Interviewer: A loop glutamate, ringed by three binder side chains, stands out on this target, an ASCH domain-containing protein from Vibrionaceae. The binder is a nanobody, and both chains are numbered sequentially.

Target: MDIQTAQKQFPIGQKVKYFPLLNVAEYFHVGEVRSEPWEVCGEVVVAITGKAGGLSVEHLEVFEEVDGKDNHS

Starting nanobody: QVQLVESGGGSVQAGGSLRLSCAASGQTSSVNTYGWFRQAPGKEREGVAALSTRTGSTYYADSVKGRFTVSLDNAKNTVYLQMNSLKPEDTALYYCAAIVNNYYITLRLRNYDYWGQGTQVTVSA

The predicted pose of the binder on its target:
């Protein structure tokens, strides 16, 4: 995923799950995106609340939208 | 291109169970999320369950939590919806859908790129 696509999918305030290990679905952290995306060693990353540093967007999933009005539980 | 074909719908009495199947074909390796949706007559289409192929995460509508289970058989490229403790309000046309364009696990129908034709579930009192 490139930076332009990541900016669209992971806007600041977007609620996400971060999976440190993609093969372990029960181990994740919930947070909100708190930065614009940037590149680290060819990887596109963002920061989330409750975690230090940049996290690879390939390890993130969006599960609620920022504007909230179309989110159905 | 992804093709989705639902099956397993039918009529059942309240308290009963059904398992829906969604056979996926075409570029299935590009699917990031499968979802189940339903539409009752005179109501808006609503999300029921979603499953991420990347992480194995699942997400359920509150109205079905604890009663419905979504799963994937990667060998058959088939998504299942196990529906237990069925109620008359579960009566609807059930659709399978797929996301290929983004990393969402969501019950919002506008995020889904490909759709099946639906299978009818009828739950009688």
């Amino acid at each position: 995923m490139d930076i332009q696509t990541a900016q669209k999918q992971f806007p600041i305030g977007q609620k996400v799950k971060y999976f440190p290990l993609l093969n372990v679905a029960e181990y994740f952290h919930v947070g909100e995106v708190r930065s614009e995306p940037w590149e680290v060693c060819g990887e596109v990353v963002v920061a989330i609340t409750g975690k230090a540093g940049g996290l690879s967007v390939e390890h993130l999933e969006v599960f609620e939208e920022v504007d909230g009005k179309d989110n159905h539980s | 291109q992804v093709q989705l074909v639902e099956s397993g719908g039918g009529s059942v009495q309240a308290g009963g169970s059904l398992r829906l199947s969604c056979a996926a074909s075409g570029q299935t390796s590009s699917v990031n999320t499968y979802g189940w949706f339903r539409q009752a007559p005179g109501k808006e289409r609503e999300g029921v369950a979603a499953l991420s192929t990347r992480t194995g995460s699942t997400y359920y509508a509150d109205s079905v939590k604890g009663r419905f289970t979504v799963s994937l058989d990667n060998a058959k490229n088939t998504v299942y919806l196990q529906m237990n403790s069925l109620k008359p309000e579960d009566t609807a046309l059930y659709y399978c859908a797929a996301i290929v364009n983004n990393y969402y696990i969501t019950l919002r129908l506008r995020n889904y790129d490909y759709w099946g034709q639906g299978t009818q579930v009828t739950v009688s009192a």

How do they meet?

Designer: That glutamate, the target's Glu61, hydrogen-bonds to Ser52, Thr55 and Ser57 of the binder's CDR2 loop and also forms a salt bridge with Arg54. CDR3 lies along the target's Gln9 and Val62 and reaches its Asp70. Every structure and outcome here is a model's prediction, untested by experiment.

Interviewer: How does R54I/R108W/R110F change affinity?

Designer: It is predicted to lower it. Binder Arg54 loses the charge that pairs with the target's Glu61, and both CDR3 arginines lose theirs for Asp70. Hydrophobic side chains probably suit these acids poorly, though no reliable pose emerges.

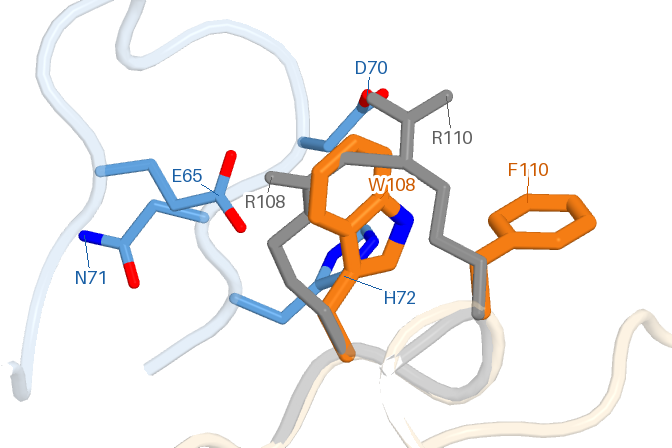
R108W/R110F laid onto the earlier pose near Asp70, with old side chains gray, new ones orange and target residues blue. In every panel, a dashed line is a polar contact in that particular model; some don't hold up in repeat predictions, and the text doesn't count them.

Interviewer: How does G56R alter the interaction?

Designer: The predicted strength stays about level, so the parent sequence stands. Gly56, in CDR2, only grazes the target's Ala25, and the arginine's placement is uncertain.

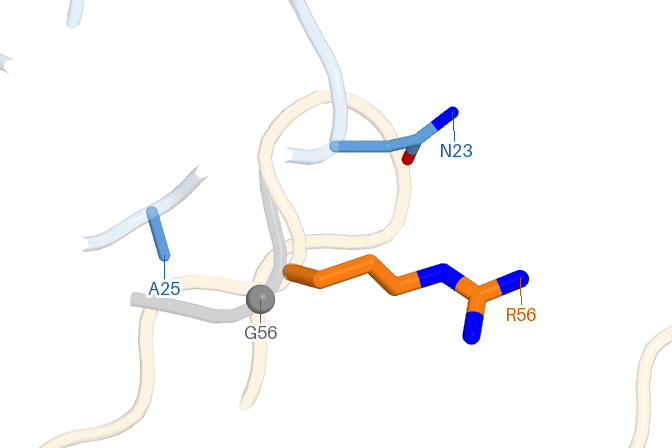
G56R beside the target's Asn23 and Ala25.

Interviewer: Is Y103S/I105E/R110H an upgrade?

Designer: No, a predicted downgrade, without a dependable pose. In CDR3, Tyr103 rests against the target's Met1, Phe10 and Glu58, which serine is probably too small to do. Glu105 also brings a negative charge near target acids, so the blame may be shared.

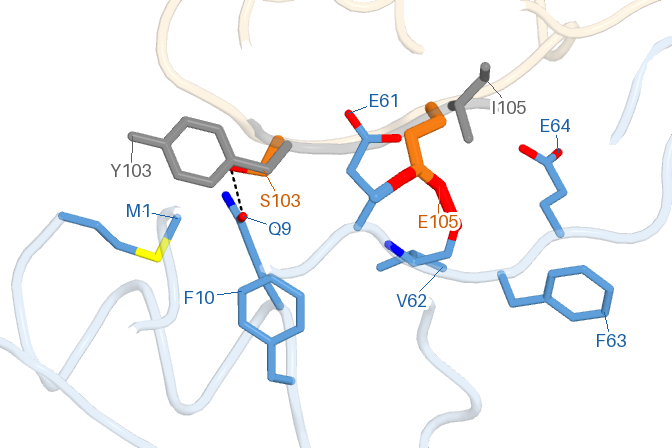
Y103S/I105E with the target's Met1, Phe10 and Glu61 to Glu64.

Interviewer: True or false: G56I/Y103L/L107E costs binding.

Designer: True, binding is expected to fall, and the pose is unresolved. Binder Gly56 and CDR3's Leu107 have little contact to lose. Leucine at 103 cannot make tyrosine's hydrogen bond to the target's Glu58, one plausible cause.

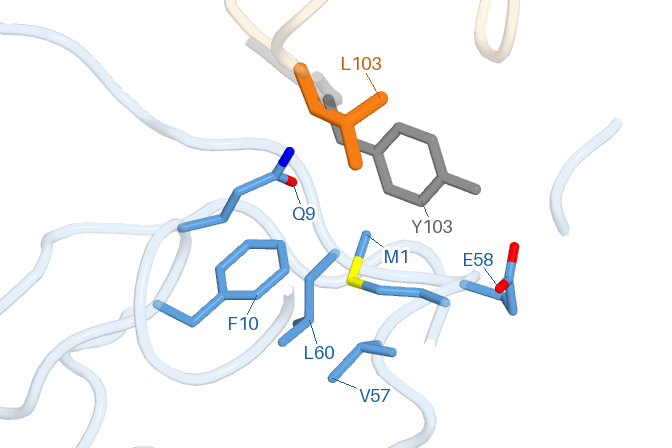
Y103L near the target's Met1, Phe10 and Glu58.

Interviewer: True or false: T55E/Y59N/Y103E boosts affinity.

Designer: False; computed affinity goes down. Binder Thr55 and Tyr103 hydrogen-bond to the target's Glu61 and Glu58, which would probably repel new glutamates. CDR2's Tyr59 only skims the target's Glu64. No trustworthy structure confirms this reading.

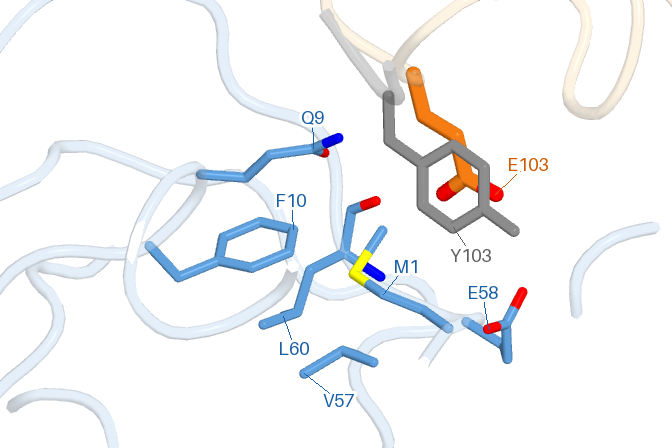
Y103E laid onto the earlier pose near the target's Phe10 and Glu58.

Interviewer: What does I105Y alone do to affinity?

Designer: It probably lowers it, in the model. Binder Ile105 pairs its backbone with the target's Val62. A large ring may crowd that pairing, though the variant cannot be placed with confidence.

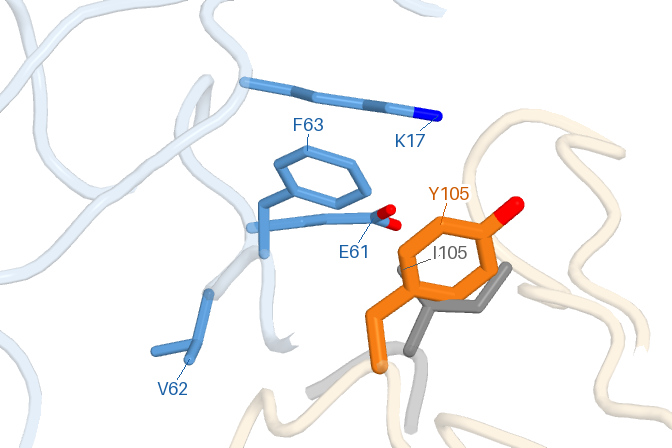
I105Y beside the target's Glu61, Val62 and Phe63.

Interviewer: How does R110D affect the interaction?

Designer: It leaves predicted binding about the same, and is not kept. Binder positions 110 and 108 both lose their salt bridges to the target's Asp70, suggesting that those bridges contribute little.

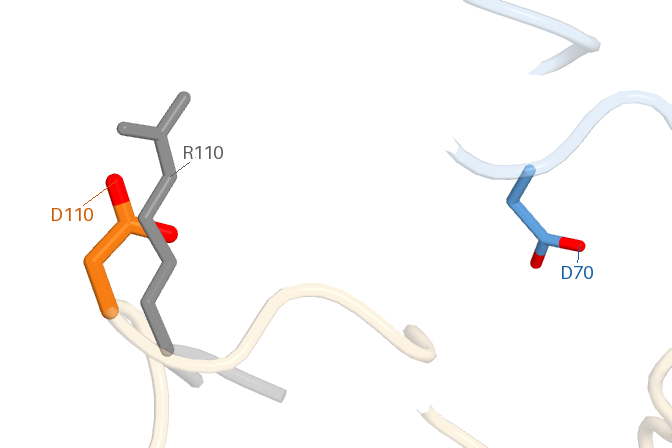
R110D and the target's Asp70.

Interviewer: Does R54K/Y59M/I105L improve on the parent sequence?

Designer: No, it is a computed step down, with no settled pose. Binder Arg54 hydrogen-bonds to the backbone of the target's Glu58 and Leu60. Lysine keeps the charge but lacks that forked donor group, although the other two mutations could also matter.

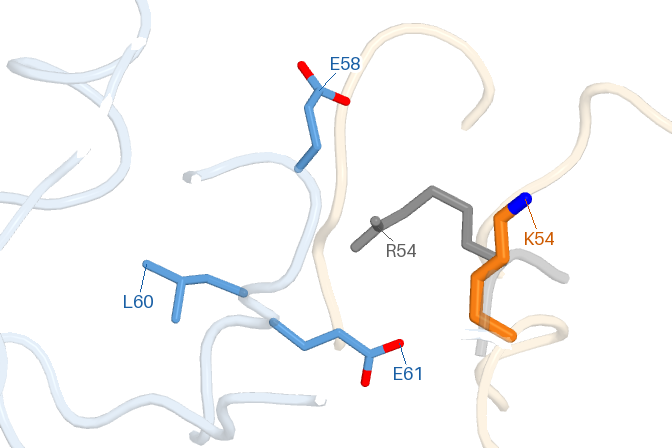
R54K with the target's Glu58, Leu60 and Glu61.

Interviewer: True or false: S52G/R54N/R110K gives up some binding.

Designer: True, a loss is predicted, and the geometry is uncertain. The binder sheds a hydroxyl and a positive charge that both engage the target's Glu61, a likelier cause than the mild swap at 110.

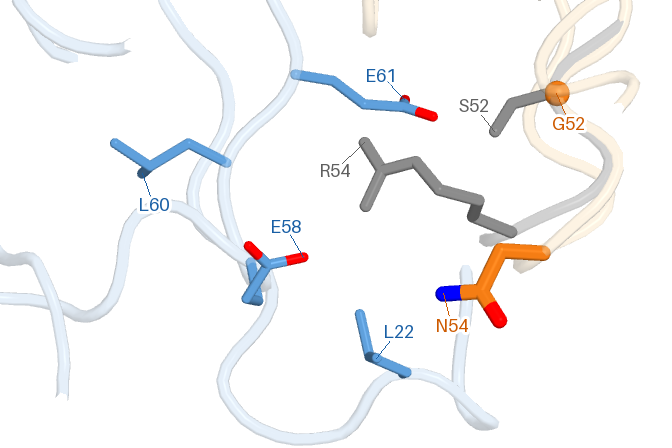
S52G/R54N laid onto the earlier pose around the target's Glu61.

Interviewer: True or false: Y104D raises affinity.

Designer: False; modelled affinity drops. CDR3's Tyr104 lies against the target's Gln9 and Val62. A short, charged aspartate presumably cannot cover that surface, though no convincing pose is found.

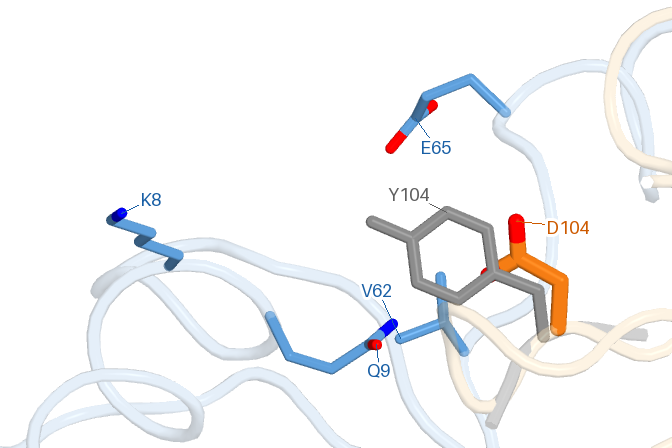
Y104D near the target's Gln9 and Val62.

Interviewer: How does N102F/I105V/R108G shift affinity?

Designer: It is predicted to raise it, and this becomes the parent sequence. The pose shifts. In CDR3, Phe102 keeps asparagine's contact with the target's Gln9, and Gly108 gives up the Asp70 bridge. Val105 now touches Glu61 and pairs backbones with Glu64 as well as Val62, while binder Tyr59 gains a hydrogen bond to the target's Lys17. The longer backbone pairing may help, but no single mutation can take credit.

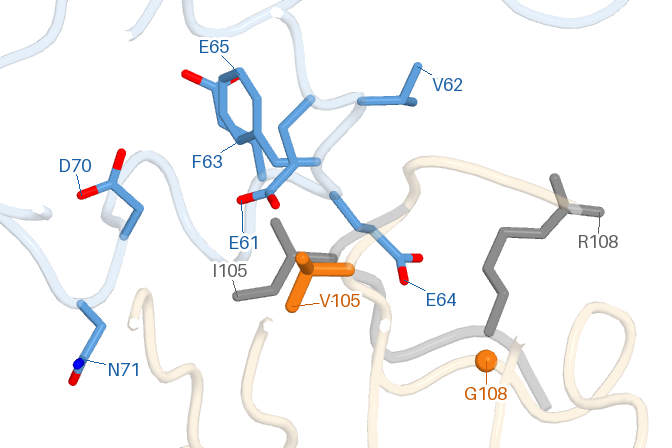
I105V/R108G with the target's Glu61 to Glu64 and Asp70.

Interviewer: What happens to the interaction with T106S?

Designer: It is enhanced in the prediction, and the mutation is carried forward. This CDR3 residue trades a hydrogen bond to the target's Glu64 for close packing, and binder Tyr104 leaves the target's Phe63. These contacts do not readily explain the gain.

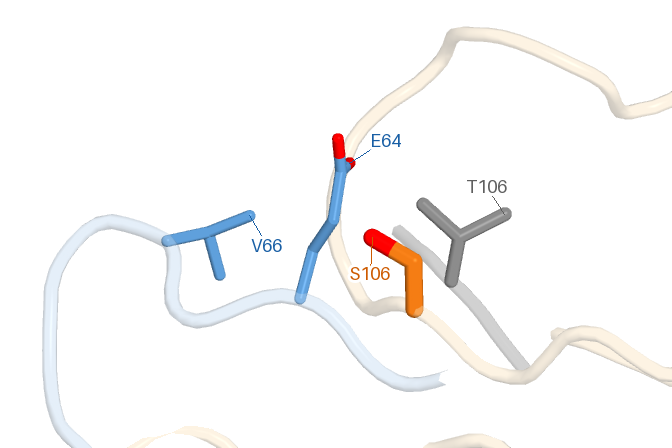
T106S beside the target's Glu64 and Val66.

Interviewer: Is G56K an upgrade?

Designer: Yes, a large predicted one, giving a new parent sequence. Lys56 merely brushes the target's Leu22 and Ala25. The gains appear elsewhere: binder Tyr60, in the framework, and Leu107 engage the target's Asn71, and Phe102 reaches Val62. The effect seems indirect, and charge alone is a doubtful explanation, since arginine made no difference in an earlier round, on a different parent sequence.

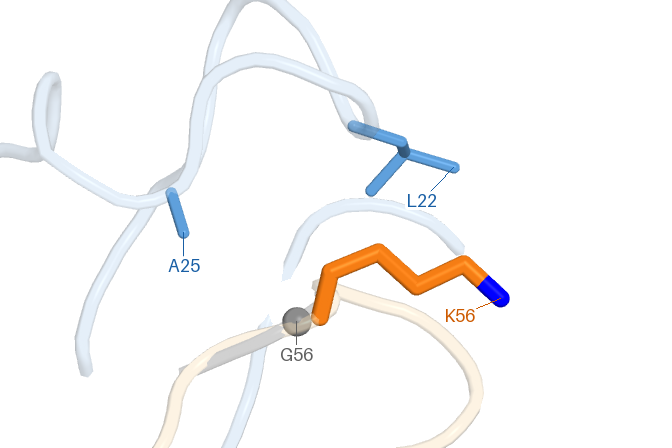
G56K near the target's Leu22 and Ala25.

Interviewer: True or false: R54G/T55E/L107M sacrifices binding.

Designer: True, the predicted loss is large, with no credible pose. The binder loses Arg54's bridge to the target's Glu61 and puts an acid where Thr55 hydrogen-bonds to it, which probably turns attraction into repulsion. Leu107's contact with the target's Asn71 may suffer too.

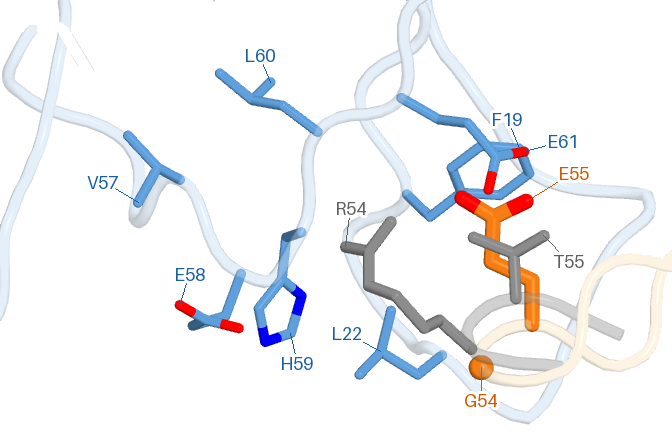
R54G/T55E laid onto the earlier pose near the target's Phe19 and Glu61.

Interviewer: True or false: S57T strengthens binding.

Designer: False; computed affinity falls sharply. Binder Ser57 by now hydrogen-bonds to the target's His72. Threonine loses that bond despite keeping a hydroxyl, and binder Tyr59 and Tyr60 lose contacts along the target's Asn71 to Ser73. The extra methyl may unsettle this tail.

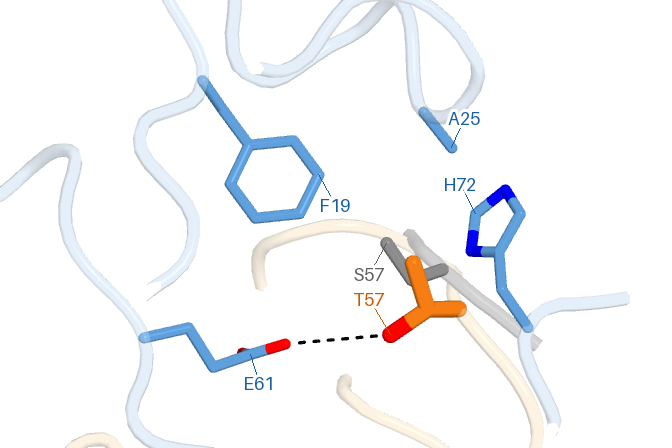
S57T among the target's Phe19, Ala25, Glu61 and His72.

Interviewer: How does K56V change affinity?

Designer: It is expected to lower it. Valine grazes the target's Leu22 and Ala25 just as lysine does, and binder Tyr59 even gains a hydrogen bond to Glu61. The contacts leave the drop unexplained.

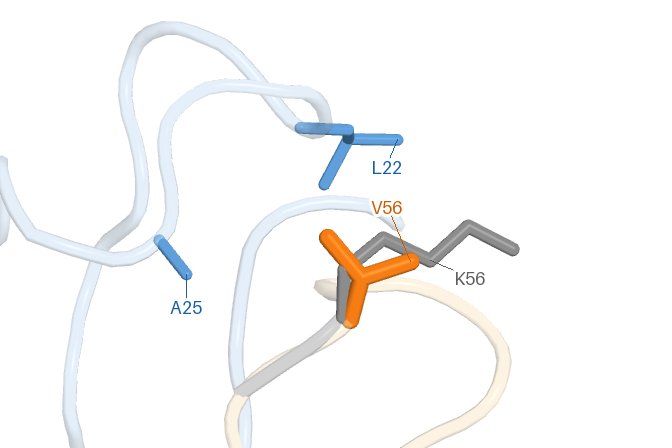
K56V beside the target's Leu22 and Ala25.

Interviewer: How does Y59I alter the interaction?

Designer: It is greatly diminished in the model. Binder Tyr59 hydrogen-bonds to the target's Lys17 and lies against Asn71 and His72. Isoleucine, with neither ring nor hydroxyl, holds none of them, and the neighbouring backbone bonds to Asn71 and Ser73 go too.

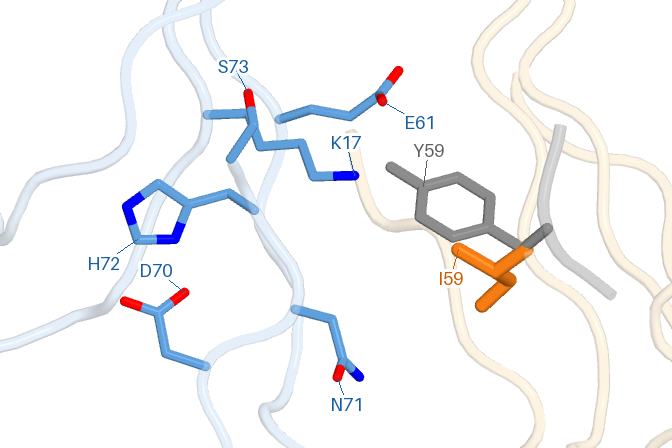
Y59I with the target's Lys17, Asn71 and His72.

Interviewer: Is S57W a step up?

Designer: No, a steep predicted step down. Tryptophan finds new packing on the target's Lys17, Phe19 and Phe28, but the binder's bonds to His72, backbone pairing with Asn71 and Ser73, and Tyr59 bond to Lys17 disappear. As with threonine, added bulk seems to displace the tail.

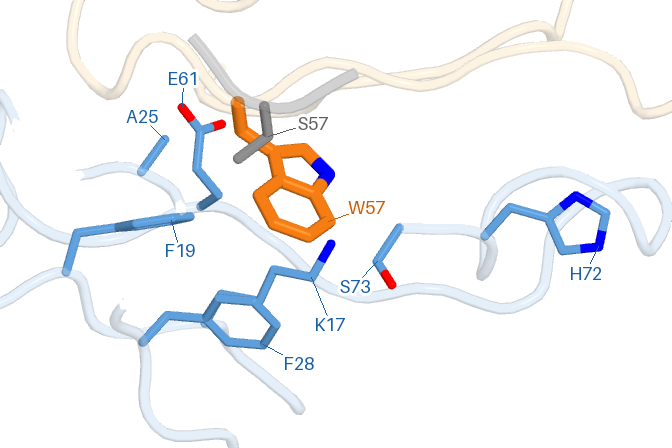
S57W among the target's Lys17, Phe19, Phe28 and His72.

Interviewer: True or false: F102P costs binding.

Designer: True, and heavily, by the prediction. Binder Phe102 covers the target's Gln9 and Val62, whereas proline scarcely reaches Gln9. Distant CDR2 contacts with the target's His72 and Ser73 also vanish, perhaps because proline reshapes CDR3 and alters how the nanobody sits.

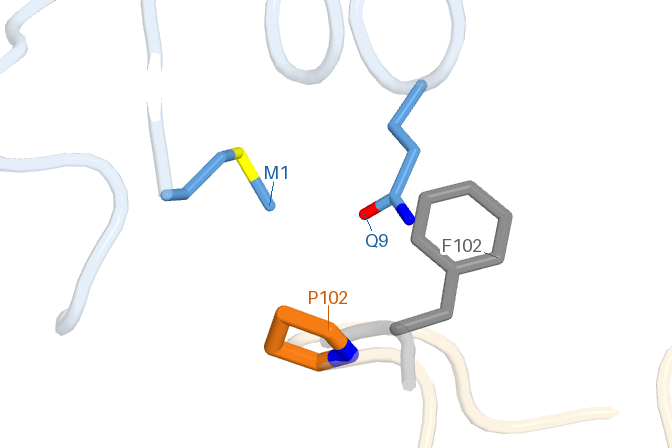
F102P near the target's Met1 and Gln9, with the old binder laid onto the new pose.

Interviewer: Which design comes out best?

Designer: The one carrying G56K/N102F/I105V/T106S/R108G. It has a confidently modelled interface and is predicted to bind far better than the start.

Its sequence: QVQLVESGGGSVQAGGSLRLSCAASGQTSSVNTYGWFRQAPGKEREGVAALSTRTKSTYYADSVKGRFTVSLDNAKNTVYLQMNSLKPEDTALYYCAAIVNFYYVSLGLRNYDYWGQGTQVTVSA

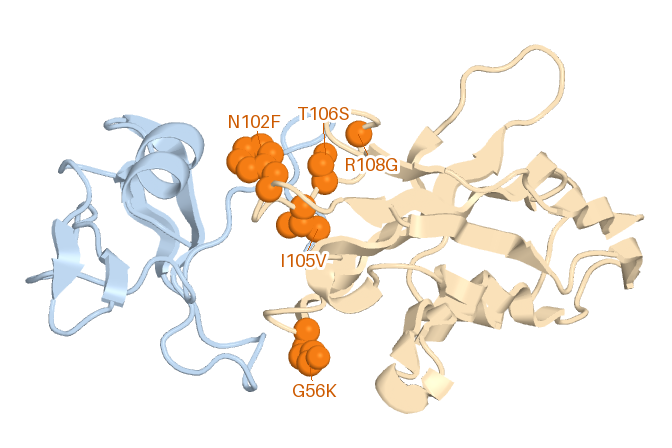
The final complex, with the target pale blue, the binder pale orange and side chains changed from the start as orange spheres.

Interviewer: What does this target want from a binder?

Designer: The predictions favor hydroxyls at binder positions 52 and 55 and arginine at 54 around the target's Glu61, though these are only tested in combinations. They favor lysine at 56, a small serine at 57 and tyrosine at 59, with the backbone of 58 and 60 pairing along the target's Asn71 to Ser73 tail.

In CDR3, they favor aromatic rings at 102 to 104 against the target's Met1, Gln9, Phe10 and Val62, a compact valine at 105 pairing with Val62 and Glu64, and serine at 106 beside Glu64. Salt bridges to the target's Asp70 look dispensable. The things to avoid are acids at 55, 103 or 104, extra bulk at 57 or 105, proline at 102, and new packing that comes at the expense of the tail.